# An antibody interface with a Trm112 family protein

The target was a Trm112 family protein from Planctomycetia: MDDTFLAQLRCPLDPKREATLAREDQHLVCSRCNCRFPIKQGLPVLVPDEVELPPQTREVSQLPCQRAANREKNRK

The starting antibody Fv, numbered sequentially along each chain, was: VH: QVHLVQSGAEVKEPGSSVTVSCKASGGIFGISGVSWVRQAPGQGLEWMGGIIPYYGVTTSAQRFQGRVTFTADESTTTVYMDLSSLRSDDTAVYYCARARVAFDMDSGRFLLTDLRSWGQGTLVTVSS VL: EIVMTQSPATLSLSSGERATLSCRASRSVGKFLAWYQQKPGQAPRLLIYDASTRATGFSARFAGSGSGTEFTLTISSLQSEDSAIYYCQQSDVGSDITFGQGTKVEIK

Predicted starting complex, target first:
């Protein structure tokens, strides 16, 4: 698996498209919210349906990447 | 629990174009991809392509290159499929479906995979 | 293009029997294989993804298996509501998504 294109990815849960992803074994891990996207058969799966939430987080809306999004929607 | 609601049935003349809309509700728009699949009467399923709005990515099945375009409007959480140069064998039910997105790190390309939630379908009839 | 071939075309069984549906890919698709159930007048519904992972809302009677080029869907005890057409679908890297032609399951 070549990591050349990894630098192009941003955490799909970050509406500002700023949070980066780093590879850790069989996951890509968000630099900001620490959620984990599985790598299945060599392909990262970038959807909320299959995200592993960090400890102490019960739902996606509690993630740091999502808190900024909620403020932006409320101001509009 | 994402709901996809498609625009109503259409009757079209050969040589014209059609736009089918697919409005998403009940989820985070744009993070998932949207694939389009059609089914001619009494026939199987045919993938047409799709769009990943968050990444600004579209892909079209080779059979439809040059005739199909996918767009998205984030403000209305709606995706669109435009099919041009219609002919009678384009008569089908057109489905939108929420697709799982994967990323190919070797080529830098996004992939649409399994189709998780399906719209109700839109019948497009192309008169002869 | 990856051609997906399903067999049999029609499977007619009694309630309570086990159904075995086959799906073959013209080249390896790894485990990027899904199964869909479609009832008359309805949109297809995702049943199995990643070859063997059952989608939410389907009972354990449905099981998928296989990898590479050969895949199987098993329905362990047919119920009347299982009467439908079942499609397999591949989504391997570097190829357009393609579906098999379908297997119609009928309850006698």
């Amino acid at each position: 698996m070549d990591d050349t294109f990894l630098a192009q990815l941003r955490c799909p849960l970050d509406p500002k498209r700023e949070a980066t992803l780093a590879r850790e074994d069989q996951h890509l891990v968000c630099s900001r919210c620490n959620c984990r996207f599985p790598i299945k058969q060599g392909l990262p799966v970038l959807v909320p349906d299959e995200v592993e939430l960090p400890p102490q987080t019960r739902e996606v809306s509690q993630l740091p990447c999502q808190r900024a999004a909620n403020r932006e929607k409320n101001r509009k | 629990q994402v709901h996809l609601v498609q625009s109503g049935a259409e009757v079209k003349e050969p040589g014209s174009s059609v736009t089918v809309s697919c409005k998403a509700s009940g989820g985070i728009f744009g993070i998932s991809g949207v694939s389009w699949v059609r089914q001619a009467p009494g026939q199987g399923l045919e993938w047409m392509g799709g769009i990943i709005p968050y990444y600004g990515v579209t892909t079209s099945a080779q059979r439809f290159q040059g005739r199909v375009t996918f767009t998205a409007d984030e403000s209305t959480t709606t995706v669109y499929m435009d099919l041009s140069s219609l002919r009678s064998d384009d008569t089908a039910v057109y489905y939108c479906a929420r697709a799982r997105v994967a990323f190919d790190m070797d080529s830098g390309r996004f992939l649409l995979t399994d189709l998780r939630s399906w719209g109700q379908g839109t019948l497009v009839t192309v008169s002869s | 293009e990856i051609v997906m071939t399903q067999s049999p075309a029609t499977l007619s069984l009694s309630s309570g029997e086990r159904a075995t549906l086959s799906c073959r890919a013209s080249r390896s698709v790894g485990k990027f294989l899904a199964w869909y159930q479609q009832k008359p007048g309805q949109a297809p519904r995702l049943l199995i993804y990643d070859a063997s992972t059952r989608a939410t809302g389907f009972s354990a009677r449905f099981a998928g298996s296989g990898s590479g080029t050969e895949f199987t869907l098993t329905i362990s005890s047919l119920q009347s509501e299982d009467s439908a057409i079942y499609y397999c679908q591949q989504s391997d890297v570097g190829s357009d998504i393609t579906f098999g032609q379908g297997t119609k399951v009928e309850i006698k």

All structures and binding effects described here were computed rather than measured.

## CDR-H3 and the neighboring loops

The first mutant, heavy-chain Met105Phe/light-chain Phe32Met, was expected to reduce affinity relative to the starting design, which remained the incumbent. Met105 had nestled among the target's Met1, Asp3, Leu6 and Pro44, while Phe32 lay against its Gln41 and Leu43. A rigid ring may fit poorly where a flexible methionine had served, but the mutant could not be placed reliably, and neither mutation was tested alone.

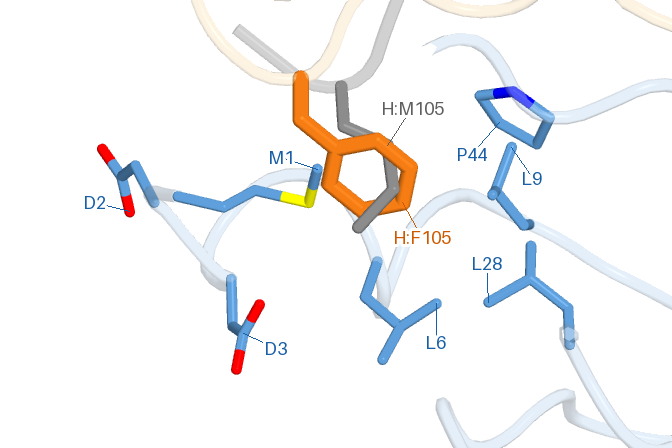
Heavy-chain Met105Phe near the target's Met1, Asp3, Leu6 and Pro44, with the old side chain gray, the new one orange and target residues blue. Dashes in these pictures mark polar contacts in a single prediction; some don't hold up in repeat predictions, and the text doesn't count them.

Heavy-chain Arg100Leu/Arg116Lys was inferior by the score. Both arginines had formed salt bridges with the target's Glu50, and Arg100 also rested on its Val45 and Val47, despite the like charge of nearby Lys40. The new pose was uncertain, but leucine cannot form a salt bridge, so weaker pairing with the acid was a plausible cost.

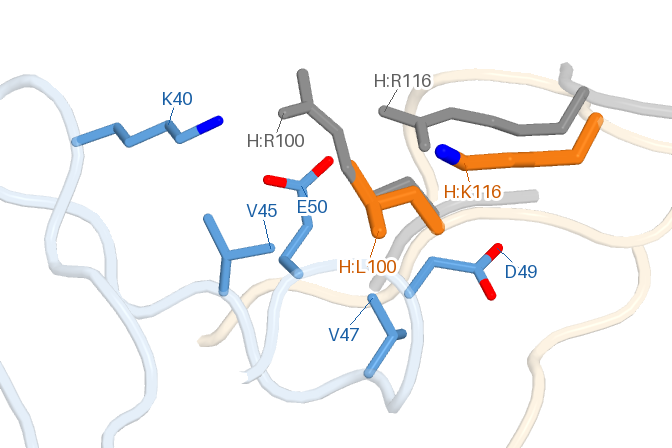
Heavy-chain Arg100Leu/Arg116Lys with the target's Lys40, Val45, Val47, Asp49 and Glu50.

Heavy-chain Tyr54His/light-chain Lys31Leu left predicted affinity about the same and was not kept. Tyr54, in CDR-H2, had hydrogen-bonded to the backbone of the target's Cys11 and Asp14 and lain against Pro12 and Arg17. Lys31 had touched the target's Gln41 and bonded to it through its own backbone, which leucine could also do. No dependable pose showed whether these contacts survived.

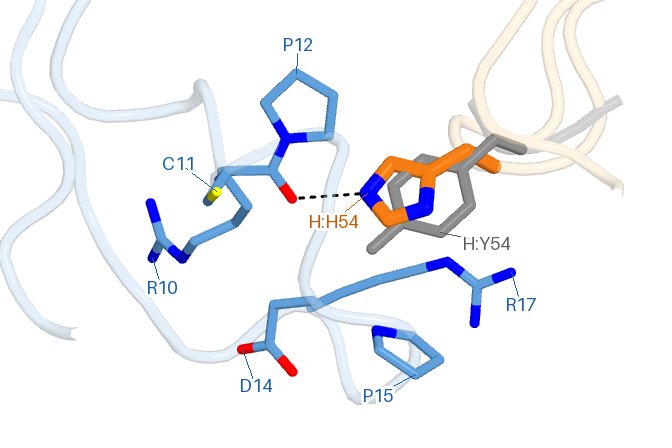
Heavy-chain Tyr54His beside the target's Cys11, Pro12, Asp14 and Arg17.

With heavy-chain Met105Phe/Phe110Ile, affinity was expected to fall. This mutant again replaced the methionine lying against the target's N-terminus and also removed the ring that met its Leu9. Either could have disturbed the nonpolar fit, and the uncertain pose did not separate them.

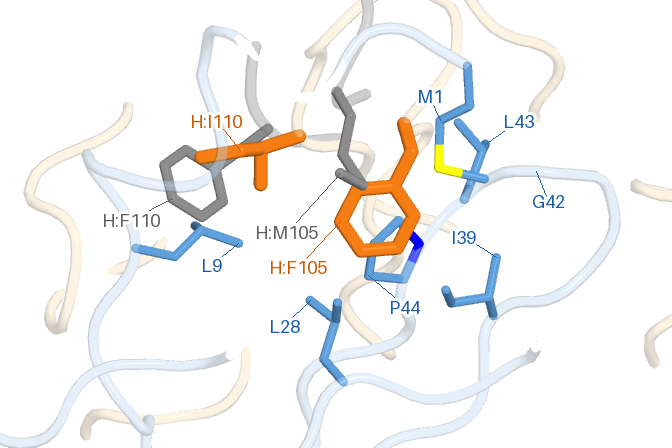
Heavy-chain Met105Phe/Phe110Ile, laid onto the earlier design's pose, near the target's Met1, Leu9 and Pro44.

Heavy-chain Tyr55Ile, a single mutation in CDR-H2, was also inferior by the score. The tyrosine had hydrogen-bonded to the backbone of the target's Arg10. Although the new arrangement was unresolved, isoleucine has neither the hydroxyl nor the reach of tyrosine, and either loss could explain the result.

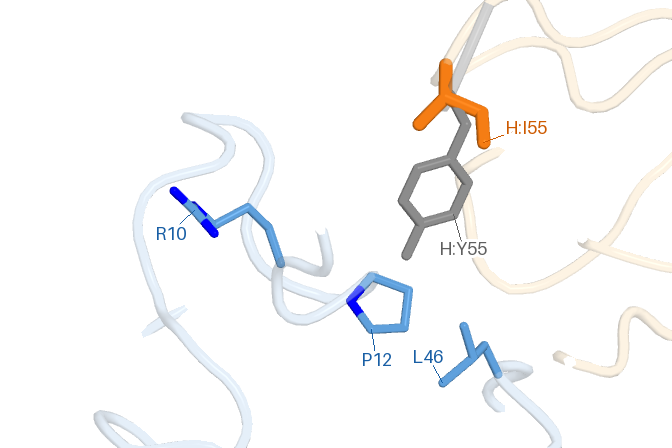
Heavy-chain Tyr55Ile, laid onto the earlier design's pose, with the target's Arg10, Pro12 and Leu46.

Heavy-chain Asp106Ser was expected to enhance affinity and became the incumbent. The aspartate had hydrogen-bonded to the backbone of the target's Asp2, whereas serine simply rested against that residue. Heavy-chain Met105 gained a backbone hydrogen bond with the target's Phe5, while light-chain Val93 lost contact with its Leu43. A small neutral residue may have let the acidic N-terminus settle more closely against CDR-H3.

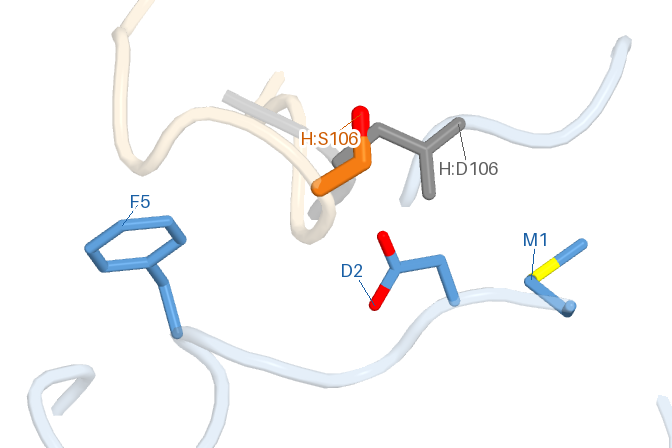
Heavy-chain Asp106Ser beside the target's Met1, Asp2 and Phe5.

## The light-chain edge and the body of CDR-H3

Light-chain Phe32Tyr was inferior to the new incumbent by the score. The ring still lay on the target's Gln41 and Leu43, and the tyrosine added hydrogen bonds to the backbone of Lys40 and Gln41. Elsewhere, heavy-chain Tyr55 lost contact with the target's Leu46. The new bonds may not have repaid the cost of taking a hydroxyl out of water or shifting the fit.

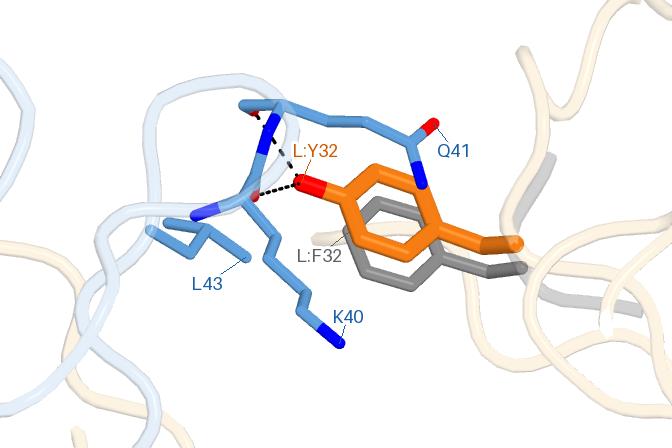
Light-chain Phe32Tyr with the target's Lys40, Gln41 and Leu43.

A reduction in affinity was expected for heavy-chain Val101Ala/light-chain Lys31Leu. Both residues had bonded through their backbones, Val101 to the target's Leu46 and Lys31 to its Gln41, so the contacts offered no direct explanation, and the mutant's pose was unreliable. Branched valine favors an extended backbone, which alanine may have held less well.

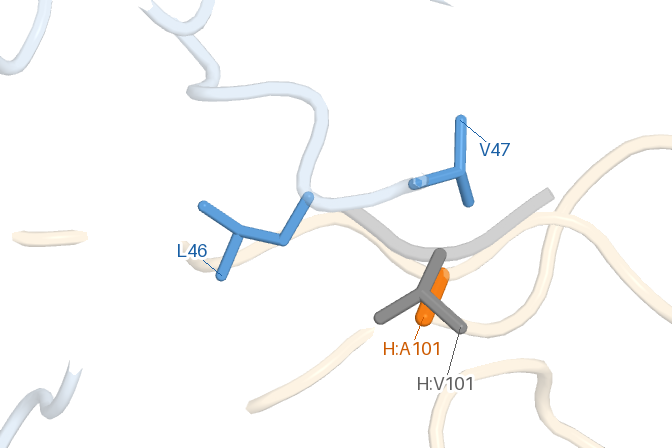
Heavy-chain Val101Ala near the target's Leu46 and Val47.

Heavy-chain Ser106Asp/Thr113Asp was superior by the score and became the incumbent. The restored Asp106 only grazed the target's Phe5, where serine had touched Asp2, and heavy-chain Met105 lost its contact with the target's Asp3 and its backbone bond with Phe5. Position 113 made no consistent target contact before or after, so the contacts did not explain the gain. However, this design differed from the start only by Thr113Asp, which pointed to an indirect benefit from that mutation, perhaps through loop shape or overall charge.

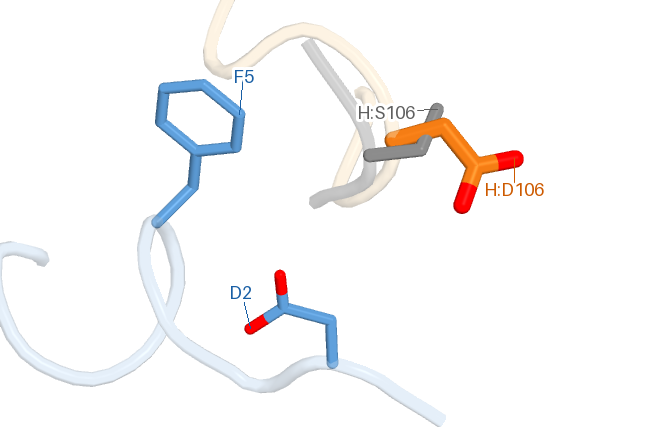
Heavy-chain Ser106Asp with the target's Asp2 and Phe5.

Heavy-chain Tyr54Phe/Arg100Asn was expected to reduce affinity greatly. It removed the hydroxyl that had reached the backbone of the target's Cys11 and Asp14, along with the arginine that spanned its Val45, Val47 and Glu50. Short, neutral asparagine could hardly supply both nonpolar contact and a countercharge, although no trustworthy pose confirmed this.

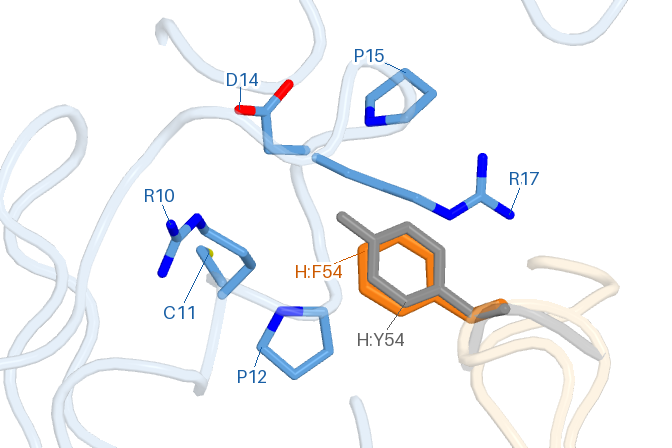
Heavy-chain Tyr54Phe near the target's Cys11, Pro12, Asp14 and Arg17.

Heavy-chain Phe103Lys/Ser107Thr was likewise far inferior by the score. Phe103 had pressed against the target's Phe5 and Leu9 while its backbone paired with Pro44, whereas Ser107 had only brushed the target's Phe5. Placing a charge against this hydrophobic patch was the likelier cause, but the mutations were not separated and the pose was uncertain.

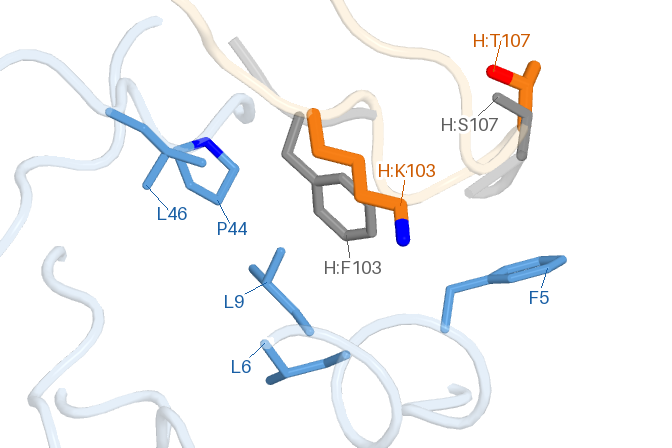
Heavy-chain Phe103Lys/Ser107Thr, laid onto the earlier design's pose, with the target's Phe5, Leu6, Leu9 and Pro44.

## The CDR-H2 ring

Heavy-chain Tyr54Trp/light-chain Lys31Leu was expected to reduce affinity. Leu31 preserved the lysine's contacts with the target's Gln41. Trp54, by contrast, touched only the target's Arg17, giving up the tyrosine's hydrogen bonds and its contact with Cys11 and Pro12, and heavy-chain Tyr55 lost the target's Leu46. The larger ring probably fitted this loop poorly, though it was not tested alone.

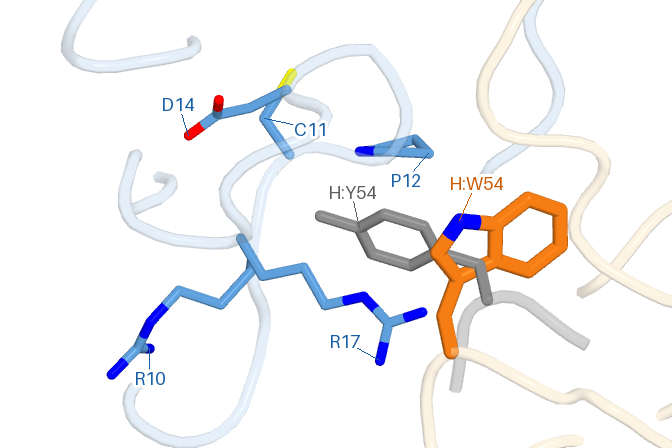
Heavy-chain Tyr54Trp beside the target's Cys11, Pro12, Asp14 and Arg17.

Heavy-chain Tyr54Phe on its own was about level with the incumbent by the score and was not kept. Phenylalanine lost the hydroxyl's bonds but still lay on the target's Cys11, Pro12 and Arg17, and its backbone bonded to Arg17. Ring fit therefore seemed to matter more than the hydroxyl, which implicated Arg100Asn in the large decline of the earlier pair.

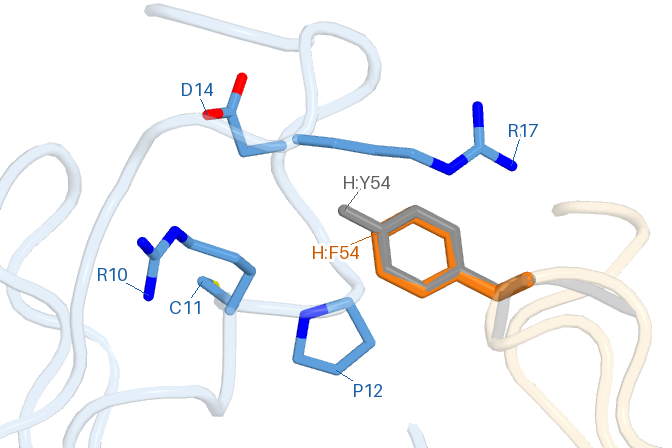
Heavy-chain Tyr54Phe with the target's Arg10, Cys11, Pro12, Asp14 and Arg17.

## The acidic patch and the surfaces beside it

For heavy-chain Arg116Lys alone, a large reduction in affinity was expected. In this incumbent the arginine bridged the target's Asp49 and Glu50, but lysine reached only Asp49. A new contact between heavy-chain Leu111 and the target's Leu43 did not compensate. Charge alone appeared insufficient, probably because arginine's broad guanidinium group can engage neighboring carboxylates together.

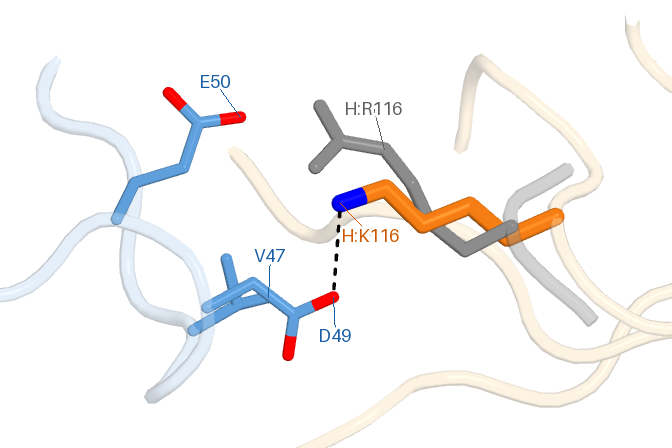
Heavy-chain Arg116Lys with the target's Val47, Asp49 and Glu50.

Heavy-chain Ala102Thr/Asp106Ser was expected to enhance affinity and took over as the incumbent, with Asp113 retained. Threonine kept the alanine's contact with the target's Leu43 and extended to Val45, plausibly filling spare room. Ser106 again met the target's Asp2, and heavy-chain Met105 regained the target's Asp3 and formed backbone hydrogen bonds with its Thr4 and Phe5. This echoed the earlier serine mutant, leaving the threonine's own share unknown.

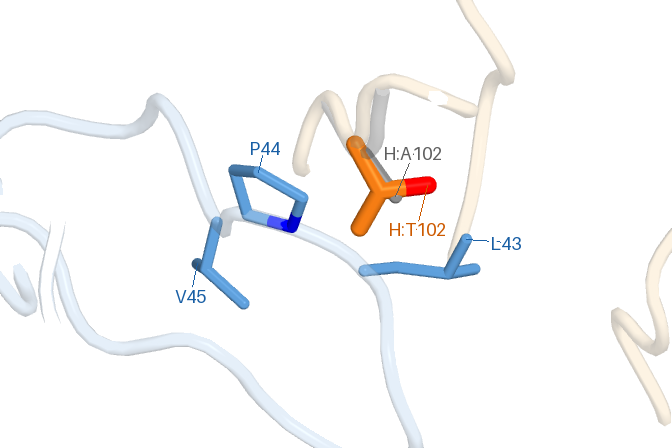
Heavy-chain Ala102Thr against the target's Leu43, Pro44 and Val45.

Heavy-chain Tyr54Phe/Arg98Lys was inferior by the score. Phe54 lacked the hydroxyl's bonds but stayed against the target's Cys11, Pro12 and Arg17, and Lys98 kept the arginine's salt bridge to the target's Asp49. Since Tyr54Phe had been neutral before, suspicion fell on the lysine, although its contacts revealed no defect.

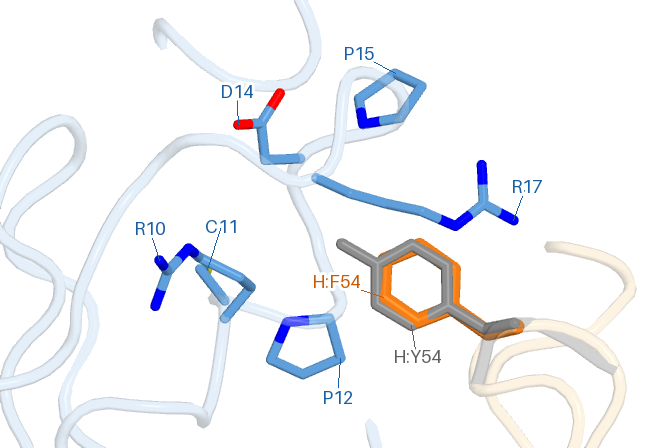
Heavy-chain Tyr54Phe near the target's Cys11, Pro12, Asp14 and Arg17.

Heavy-chain Tyr54Phe alone, made on this same incumbent, was expected to leave affinity essentially unchanged and was not adopted. Its ring met the target's Cys11, Pro12, Asp14 and Arg17, and a backbone bond to Arg17 again appeared as the hydroxyl's bonds were lost. The comparison attributed the preceding decline to Arg98Lys, perhaps because lysine made a less well-oriented salt bridge.

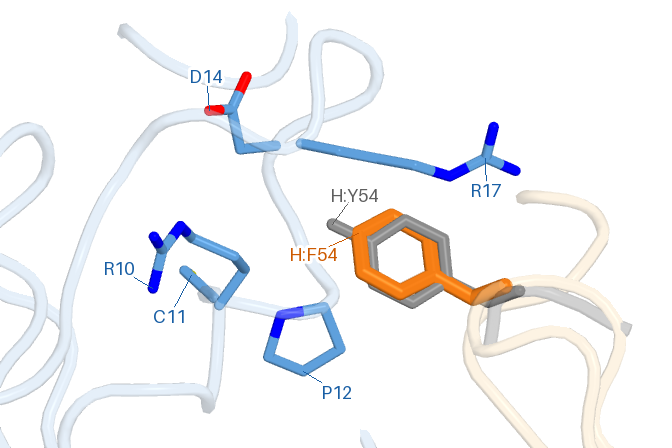
Heavy-chain Tyr54Phe beside the target's Arg10, Cys11, Pro12, Asp14 and Arg17.

## The whole interface

The best design carried heavy-chain Ala102Thr/Asp106Ser/Thr113Asp and an unchanged light chain. It was far superior to the start by the score, and its interface was predicted with moderate confidence.

Its sequence was: VH: QVHLVQSGAEVKEPGSSVTVSCKASGGIFGISGVSWVRQAPGQGLEWMGGIIPYYGVTTSAQRFQGRVTFTADESTTTVYMDLSSLRSDDTAVYYCARARVTFDMSSGRFLLDDLRSWGQGTLVTVSS VL: EIVMTQSPATLSLSSGERATLSCRASRSVGKFLAWYQQKPGQAPRLLIYDASTRATGFSARFAGSGSGTEFTLTISSLQSEDSAIYYCQQSDVGSDITFGQGTKVEIK

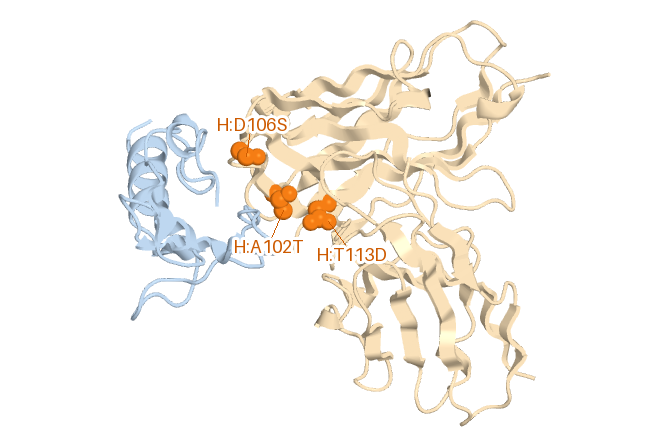
The whole final complex, with the target pale blue, the binder pale orange and side chains that differ from the start as orange spheres.

The predictions favored a binder built around CDR-H3, with the backbone of heavy-chain Val101 and Phe103 paired to the target's Leu46 and Pro44. Hydrophobic heavy-chain Phe103, Met105 and Phe110 covered the target's N-terminal region, including Phe5, Leu6 and Leu9. Heavy-chain arginines at 98, 100 and 116 were preferred opposite the target's Asp49 and Glu50. The best combination also had small, neutral heavy-chain Ser106 beside the target's Asp2, Thr102 against its Leu43 and Val45, and Asp113 without steady target contact.

Around that center, the predictions favored tyrosine or phenylalanine at heavy-chain 54, tyrosine at heavy-chain 55 and phenylalanine at light-chain 32. They argued against replacing the arginines, even conservatively, and against adding a hydroxyl at light-chain 32. Less directly, from paired mutations, they disfavored a charge at heavy-chain 103, phenylalanine at 105 and tryptophan at 54.